The chemical problem at this site on coenzyme PQQ synthesis protein D (PqqD), from Spirochaetota, is to cover a surface made mostly of strands, where nonpolar and aromatic side chains lie among serines, charged groups and exposed backbone. The binder is an antibody Fv. Every structure and effect here comes from prediction, and none from a binding experiment.

Target: MIKLHSGLGLSEIDGETVILDSRSGRYYALNGTGSRMLALVLEKGSVAAMLEAMSAEYDVPEDVLAKDWDTLRKELSSRNLLESGA

Starting binder: VH: QVQLQQSGPELVKPGVSVKISCKASGYTFADYLLYWVKQRPGQGLEWIGWILASFGLIKYNEKFKGKATLTADTSSSTASMQLSSLTSEDSAVYFCARSRNLSLDYWGQGTSVTVSS VL: DIVLTQSPASLAVSLGQRATISCRASESVYFNGYNRLNWYQQKPGQPPKLLIYRASTLQSGIPARFSGSGSRTDFTLTINPVEADDVATYYCQQGTFEEATFGSGTKLEIK

In silico complex, binder last:
Amino acid sequence: MIKLHSGLGLSEIDGETVILDSRSGRYYALNGTGSRMLALVLEKGSVAAMLEAMSAEYDVPEDVLAKDWDTLRKELSSRNLLESGA
Amino acid sequence: QVQLQQSGPELVKPGVSVKISCKASGYTFADYLLYWVKQRPGQGLEWIGWILASFGLIKYNEKFKGKATLTADTSSSTASMQLSSLTSEDSAVYFCARSRNLSLDYWGQGTSVTVSS
Amino acid sequence: DIVLTQSPASLAVSLGQRATISCRASESVYFNGYNRLNWYQQKPGQPPKLLIYRASTLQSGIPARFSGSGSRTDFTLTINPVEADDVATYYCQQGTFEEATFGSGTKLEIK
């Protein structure tokens, strides 16, 4: 299950997500696709359910979206934005 | 130590444009919002907009859309604001400020812009 | 559009006494466990200086005689005791991703 650290604040600005990490005071941004992936995976509680929804919405194969998700997940993890066990 | 060094005073004629710079040092410039704030003589503070340089994301106060244009150069850790079509209403001190945890914890020294008729 | 209303517009206080400055927001500034209300001090010819963030957290290097309180829409900056170095204009400010609205300011003088 994917879960963000509780110390994060999120806001949507022009279709993009700005993330504040209150632990460091630093900011990050995600583009529109990454924002949508993150919102769906958190809403649905499952990567598989997010990929299915994204594939239907964007008319893109799930295996392509899975690669995009893996890239995003690694970026979030490298910044310590995910909770342990995610 | 965090520092924001702004460019020097500007005396300009109505109708032209001016570009103000803000050079950051002592922190990771690209990872913090960089705000611009206007203060007319003897008046309060009015935010203009912010830029997040790592992503090129910009948010403007609606009042300043079309007046101000924000840019940033991460290689030189420099933010810039261009003010266009200047009038006497644009005569003010302009500050850049770093946002950390949604508070403006470090400020530049200010750049005075005077629009003379 | 949030409006921050400061009162009073100016305040004269004797050295050693307490100064109290009010900031009222037109809508709640409470978000995700924090009141997003900051206080700044500005002396003539200088940039503003952050005093307090998240309504009540003292910024590093700021004397403990400054304190902040309040929640949601009603906030107070307290200076106790007032010293000569405190002559300045004080601003409250709402810090969000969407807006960074400042109050109109309160000028503190020594009487």

Numbering runs sequentially along each chain. HC and LC mark the binder's heavy and light chains, and unmarked residues belong to the target. Each round edits the parent, the best design so far.

Round 1 combines HC p.Asp31Arg/p.Leu52Phe with LC p.Phe31Asp. HC Asp31 forms a salt bridge with Arg26 and a backbone hydrogen bond with Tyr27, HC Leu52 rests on Tyr27, and LC Phe31 grazes Leu10. The model estimates that these edits sharply diminish binding. No reliable pose emerges, though setting an arginine opposite Arg26 plausibly turns attraction into repulsion.

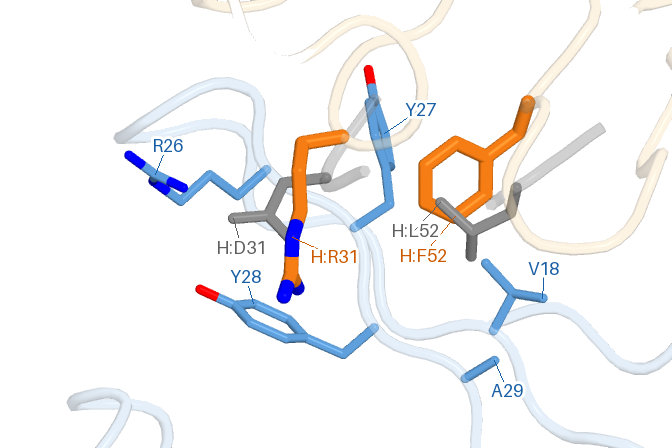
HC p.Asp31Arg/p.Leu52Phe near Arg26 and Tyr27, with old side chains gray, new ones orange and target residues blue. Each close-up shows one of several predicted models, with close polar atoms joined by dashes; the discussion ignores those that don't recur across predictions.

Round 2 is HC p.Tyr32Ser/p.Phe55Tyr/p.Ser99Leu. HC Tyr32 lies against Arg26, HC Phe55 against Ala29, and HC Ser99 hydrogen-bonds to Tyr27. With these edits, predicted binding appears greatly diminished. The pose is unresolved, but losing both the ring beside Arg26 and the hydroxyl beside Tyr27 could be costly.

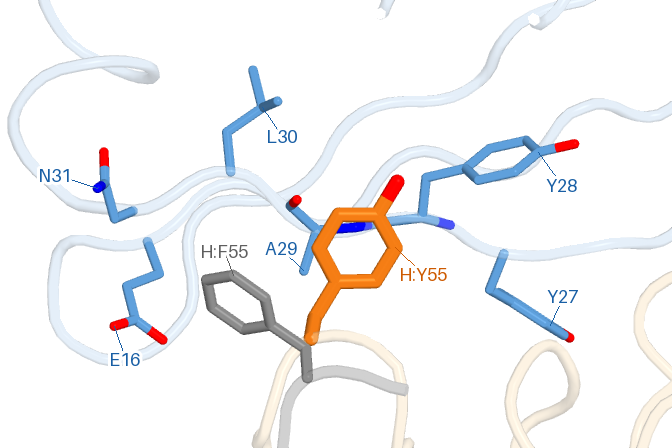
HC p.Phe55Tyr, overlaid on the parent's pose near Ala29, Leu30 and Asn31.

Round 3, HC p.Phe55Trp/p.Asn101Phe, replaces the ring on Ala29 and an amide that hydrogen-bonds to the Ser22 backbone. Carrying these edits, the binder forms a modelled interaction far weaker than the parent's. It has no dependable placement. Both side chains grow, and phenylalanine cannot supply the amide's hydrogen bond.

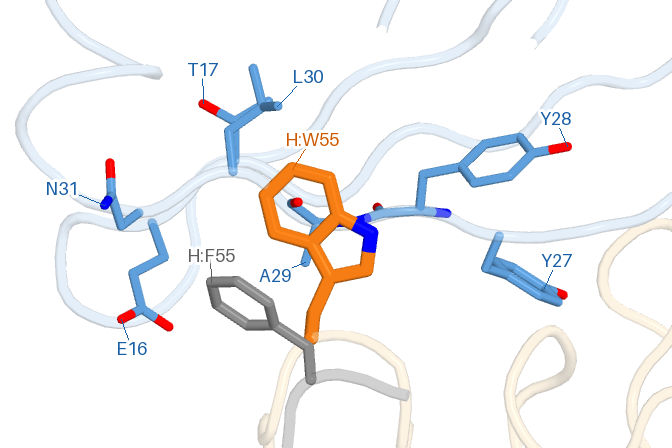
HC p.Phe55Trp, superimposed on the parent's pose near Glu16 and Ala29.

Round 4, HC p.Leu52Tyr/p.Asn101Gln, alters side chains touching Tyr27 and Ser22, respectively. The model estimates a steep fall in binding and leaves the pose uncertain. Glutamine keeps the amide, so its extra length or the tyrosine's bulk may be the difficulty.

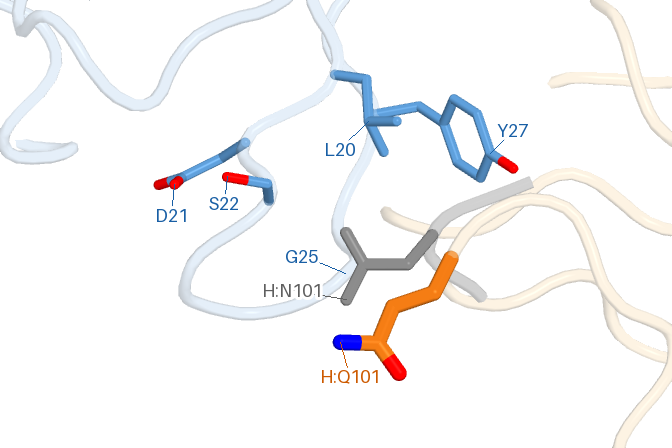
HC p.Asn101Gln beside Ser22 and Gly25.

Round 5, HC p.Tyr32Glu/p.Ser99Tyr, revisits the ring on Arg26 and the serine bonded to Tyr27. In their presence, computed binding appears much reduced, with no settled pose. Glutamate could in principle pair with Arg26, but it lacks a flat packing face, and tyrosine may not fit the serine's space.

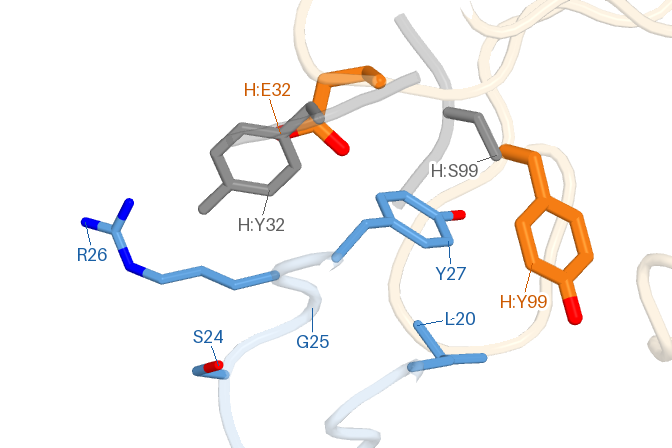
HC p.Tyr32Glu/p.Ser99Tyr with Arg26 and Tyr27.

Round 6 is HC p.Leu57Tyr/p.Asn101Tyr. HC Leu57 skims Ile13, Glu16, Val18 and Ala29, while HC Asn101 bonds to the Ser22 backbone. The variant's predicted interaction is far weaker than the parent's. Its contacts cannot be assigned, but another enlargement at HC 101 suggests limited room there.

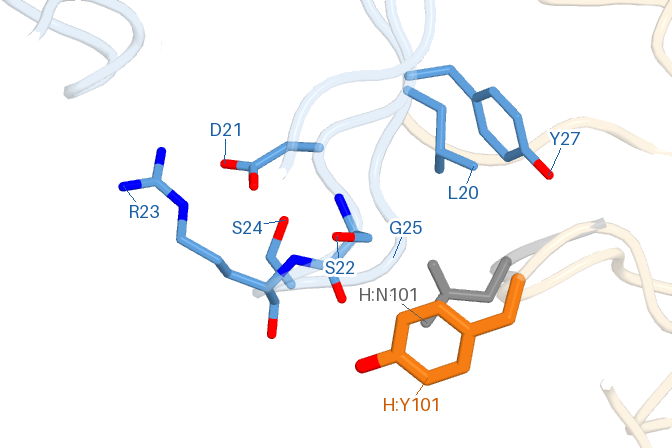
HC p.Asn101Tyr, laid onto the parent's pose near Ser22 and Gly25.

Round 7 pairs HC p.Thr28Lys with LC p.Glu98Asn. HC Thr28 brushes Arg26, and LC Glu98 hydrogen-bonds to Ser11. The model estimates that the pair greatly weakens binding, and it finds no convincing pose. Lysine may be repelled by Arg26, while the shorter asparagine may not reach the target.

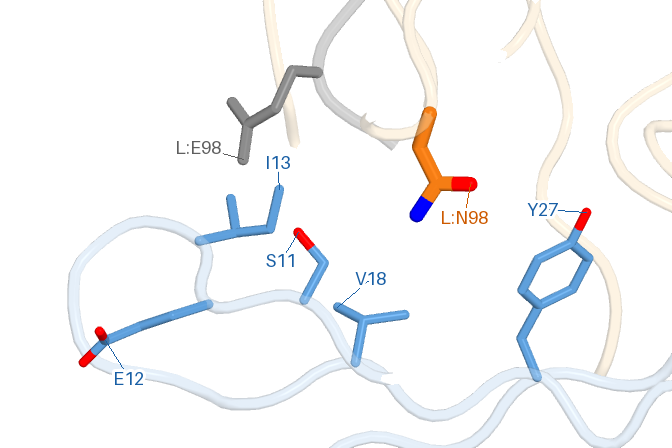
LC p.Glu98Asn, overlaid on the parent's pose near Ser11 and Ile13.

Round 8, HC p.Leu33Asp/p.Phe55Trp, changes residues lying on Tyr27 and Ala29, respectively. With both present, modelled binding appears severely diminished and the pose is undefined. Burying a carboxylate against an aromatic ring is probably expensive, although the tryptophan may also contribute.

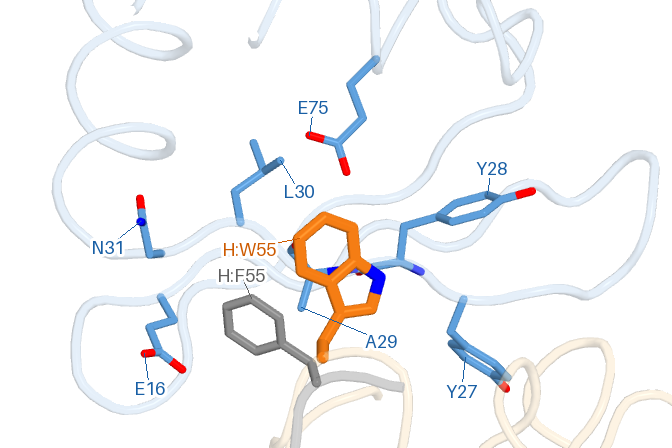
HC p.Phe55Trp, placed in the parent's pose near Ala29 and Asn31.

Round 9 joins HC p.Leu52Tyr to LC p.Arg54Pro. The leucine sits on Tyr27, and the arginine just reaches Ser22. This binder's computed interaction is much weaker than the parent's, with no trustworthy pose. Every design with a ring at HC 52 has fared badly, hinting at crowding, but proline could separately distort the LC loop.

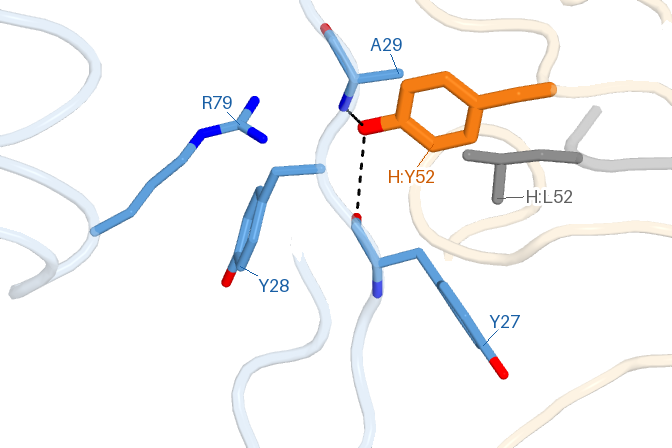
HC p.Leu52Tyr beside Tyr27, Tyr28 and Ala29.

Round 10 combines HC p.Asp31Glu/p.Lys59Ile with LC p.Tyr34His. HC Asp31 pairs with Arg26, HC Lys59 grazes Ile13, and LC Tyr34 has no steady target contact. The model estimates that these edits boost binding, and the variant becomes the parent. HC Glu31 keeps the salt bridge and the backbone bond to Tyr27, and HC Ile59 now packs against Ile13. LC His34 makes no lasting contact, and LC Glu98 loses its bond to Ser11. Added nonpolar contact with the charge pair preserved is a plausible explanation, though no edit is isolated.

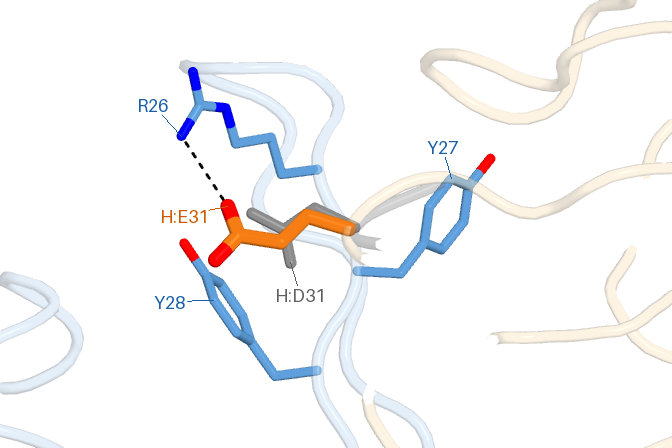
HC p.Asp31Glu with Arg26, Tyr27 and Tyr28.

Round 11 is LC p.Asn32Leu/p.Phe97Met. LC Asn32 bonds to the Leu8 backbone and touches Gly9, while LC Phe97 covers Ser11, Val18, Leu20 and Tyr27. With these edits, predicted binding appears enhanced, and both are carried forward. LC Leu32 stays on Gly9 without the hydrogen bond. LC Met97 retains Ser11, Val18 and Leu20, trading Tyr27 for Gly9 and Leu10. Flexible nonpolar chains may follow this strand surface more closely than an amide and a rigid ring.

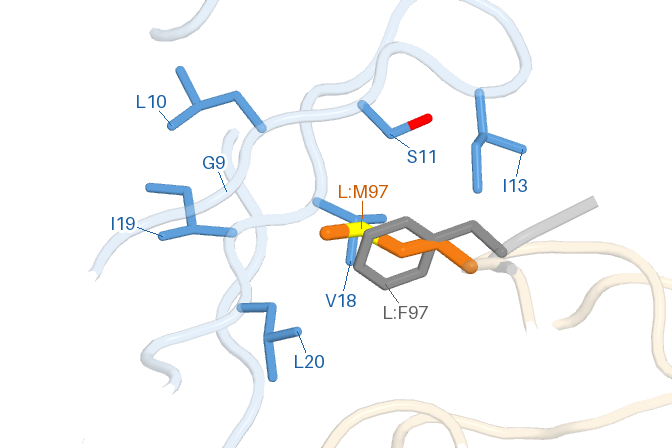
LC p.Phe97Met among Gly9, Leu10, Ser11, Val18 and Leu20.

Round 12 is HC p.Tyr32Ala/p.Leu33Pro/p.Ser99Asn. In the current parent, HC Tyr32 covers Gly25 and Arg26 and hydrogen-bonds to the latter, HC Leu33 touches Tyr27, and HC Ser99 bonds to Tyr27. The modelled interaction is far weaker than the parent's, and no clear pose forms. The edits probably strip packing from Arg26 and Tyr27, and even asparagine may be too large at HC 99.

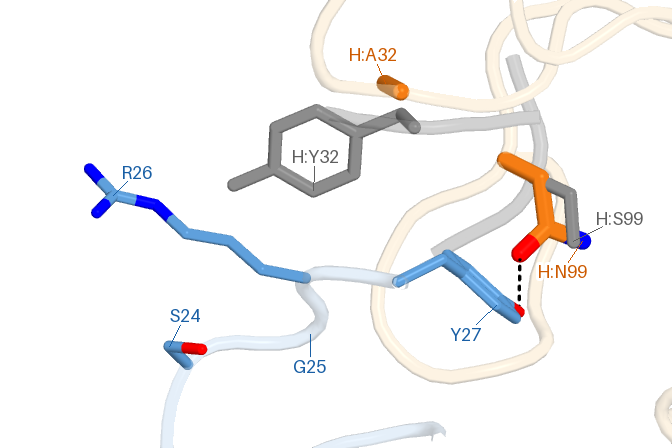
HC p.Tyr32Ala/p.Ser99Asn near Gly25, Arg26 and Tyr27.

Round 13, HC p.Tyr32Lys/p.Leu52Glu, replaces the ring on Gly25 and Arg26 and the leucine now spanning Tyr27 and Tyr28. The model estimates a large loss of binding, leaving the contacts unknown. Both positions may depend on shape and nonpolar surface that these charged chains cannot provide.

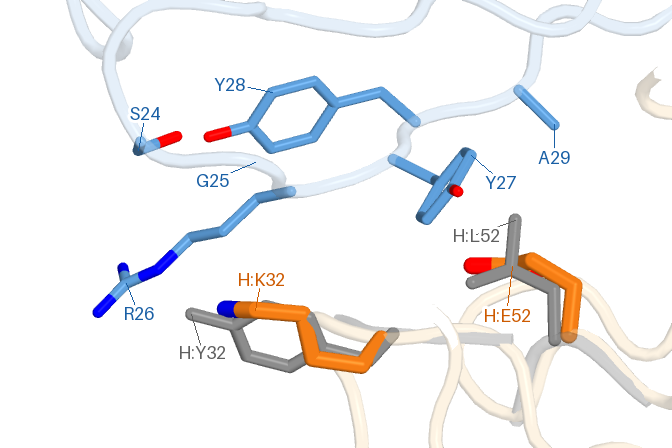
HC p.Tyr32Lys/p.Leu52Glu, superimposed on the parent's pose near Arg26, Tyr27 and Tyr28.

Round 14 combines HC p.Glu31Lys/p.Arg100Trp with LC p.Leu32Phe. HC Glu31 pairs with Arg26, HC Arg100 bonds to the Ser24 backbone and touches Gly25, and LC Leu32 rests on Gly9. In their presence, computed binding appears greatly diminished, without a stable prediction of the pose. As in round 1, a positive charge opposite Arg26 is a likely liability, though either new ring could also clash.

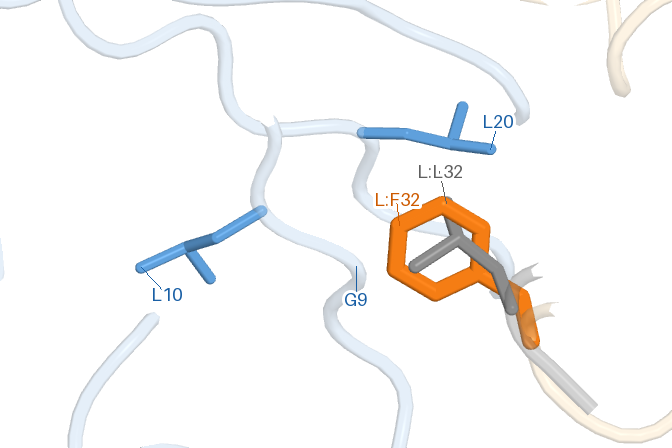
LC p.Leu32Phe, overlaid on the parent's pose near Gly9, Leu10 and Leu20.

Round 15 pairs HC p.Leu102Pro with LC p.Glu98Asp. HC Leu102 packs against Leu20 and Tyr27 and bonds to Tyr27 through its backbone, while LC Glu98 now leans on Ile13. The predicted interaction is much weaker than the parent's, and the placement is unreliable. Proline has no backbone NH to donate, and aspartate may fall short of Ile13.

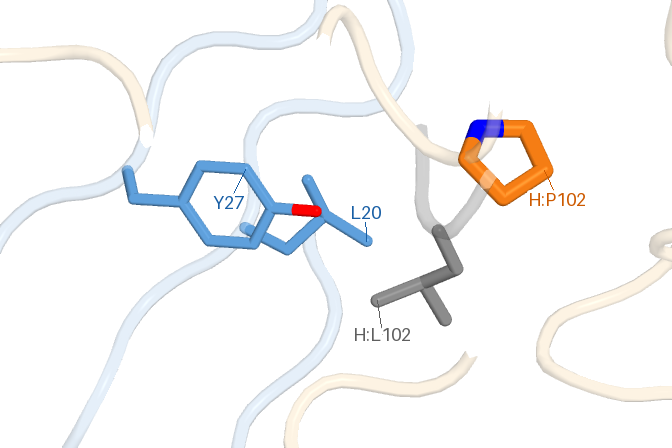
HC p.Leu102Pro beside Leu20 and Tyr27.

Round 16 is HC p.Arg100Ser/p.Asn101Asp. HC Arg100 bonds to the Ser24 backbone and touches Gly25, while HC Asn101 contacts Ser22 and Gly25 and bonds to the backbone of each. The model estimates that the pair improves binding, so both edits are kept. HC Ser100 only skims Ser24, Gly25 and Tyr27. HC Asp101 hydrogen-bonds to Ser22, keeps the backbone bond with Gly25, and adds one from its own backbone to Tyr27. Nearby, HC Thr28 gains a bond to Arg26, HC Tyr32 bonds to the Ser24 backbone, and HC Glu31 reaches Tyr28. Shedding arginine's bulk and charge may let the loops settle closer, while aspartate preserves asparagine's compact size.

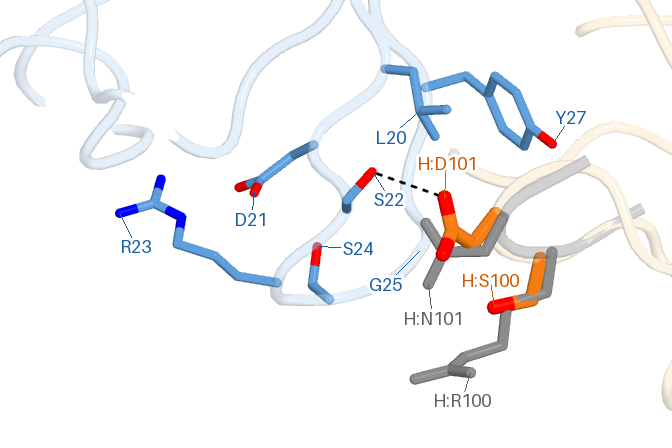
HC p.Arg100Ser/p.Asn101Asp with Ser22, Ser24, Gly25 and Tyr27.

This design is the best overall, with a confidently modelled interface and predicted binding far above the starting design's. It carries HC p.Asp31Glu/p.Lys59Ile/p.Arg100Ser/p.Asn101Asp and LC p.Asn32Leu/p.Tyr34His/p.Phe97Met.

Final binder: VH: QVQLQQSGPELVKPGVSVKISCKASGYTFAEYLLYWVKQRPGQGLEWIGWILASFGLIIYNEKFKGKATLTADTSSSTASMQLSSLTSEDSAVYFCARSSDLSLDYWGQGTSVTVSS VL: DIVLTQSPASLAVSLGQRATISCRASESVYFLGHNRLNWYQQKPGQPPKLLIYRASTLQSGIPARFSGSGSRTDFTLTINPVEADDVATYYCQQGTMEEATFGSGTKLEIK

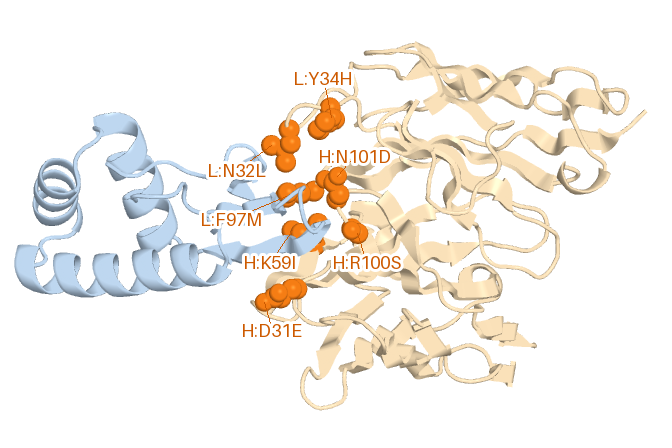
The final complex, with the target pale blue, the binder pale orange and side chains that differ from the start as orange spheres.

The predictions favor a binder centred on Arg26 and Tyr27. Arg26 is met by an acid at HC 31, tyrosine at HC 32 and threonine at HC 28. Tyr27 is enclosed by leucines at HC 33, 52 and 102 and a small hydroxyl at HC 99. The Ser22 loop suits compact polar residues at HC 100 and 101. The remaining surface takes nonpolar packing: HC Phe55 on Ala29, HC Trp50 and HC Ile59 on Ile13, LC Leu32 on Gly9 and Leu20, and LC Met97 on Ser11, Ile13, Val18 and Tyr27.

Because edits always came in groups, the cautions are inferences. The predictions disfavor positive charge facing Arg26, loss of the HC 32 ring, larger side chains at HC 52, 55, 99 and 101, shorter ones at LC 98, and acids or prolines in place of the leucines around Tyr27.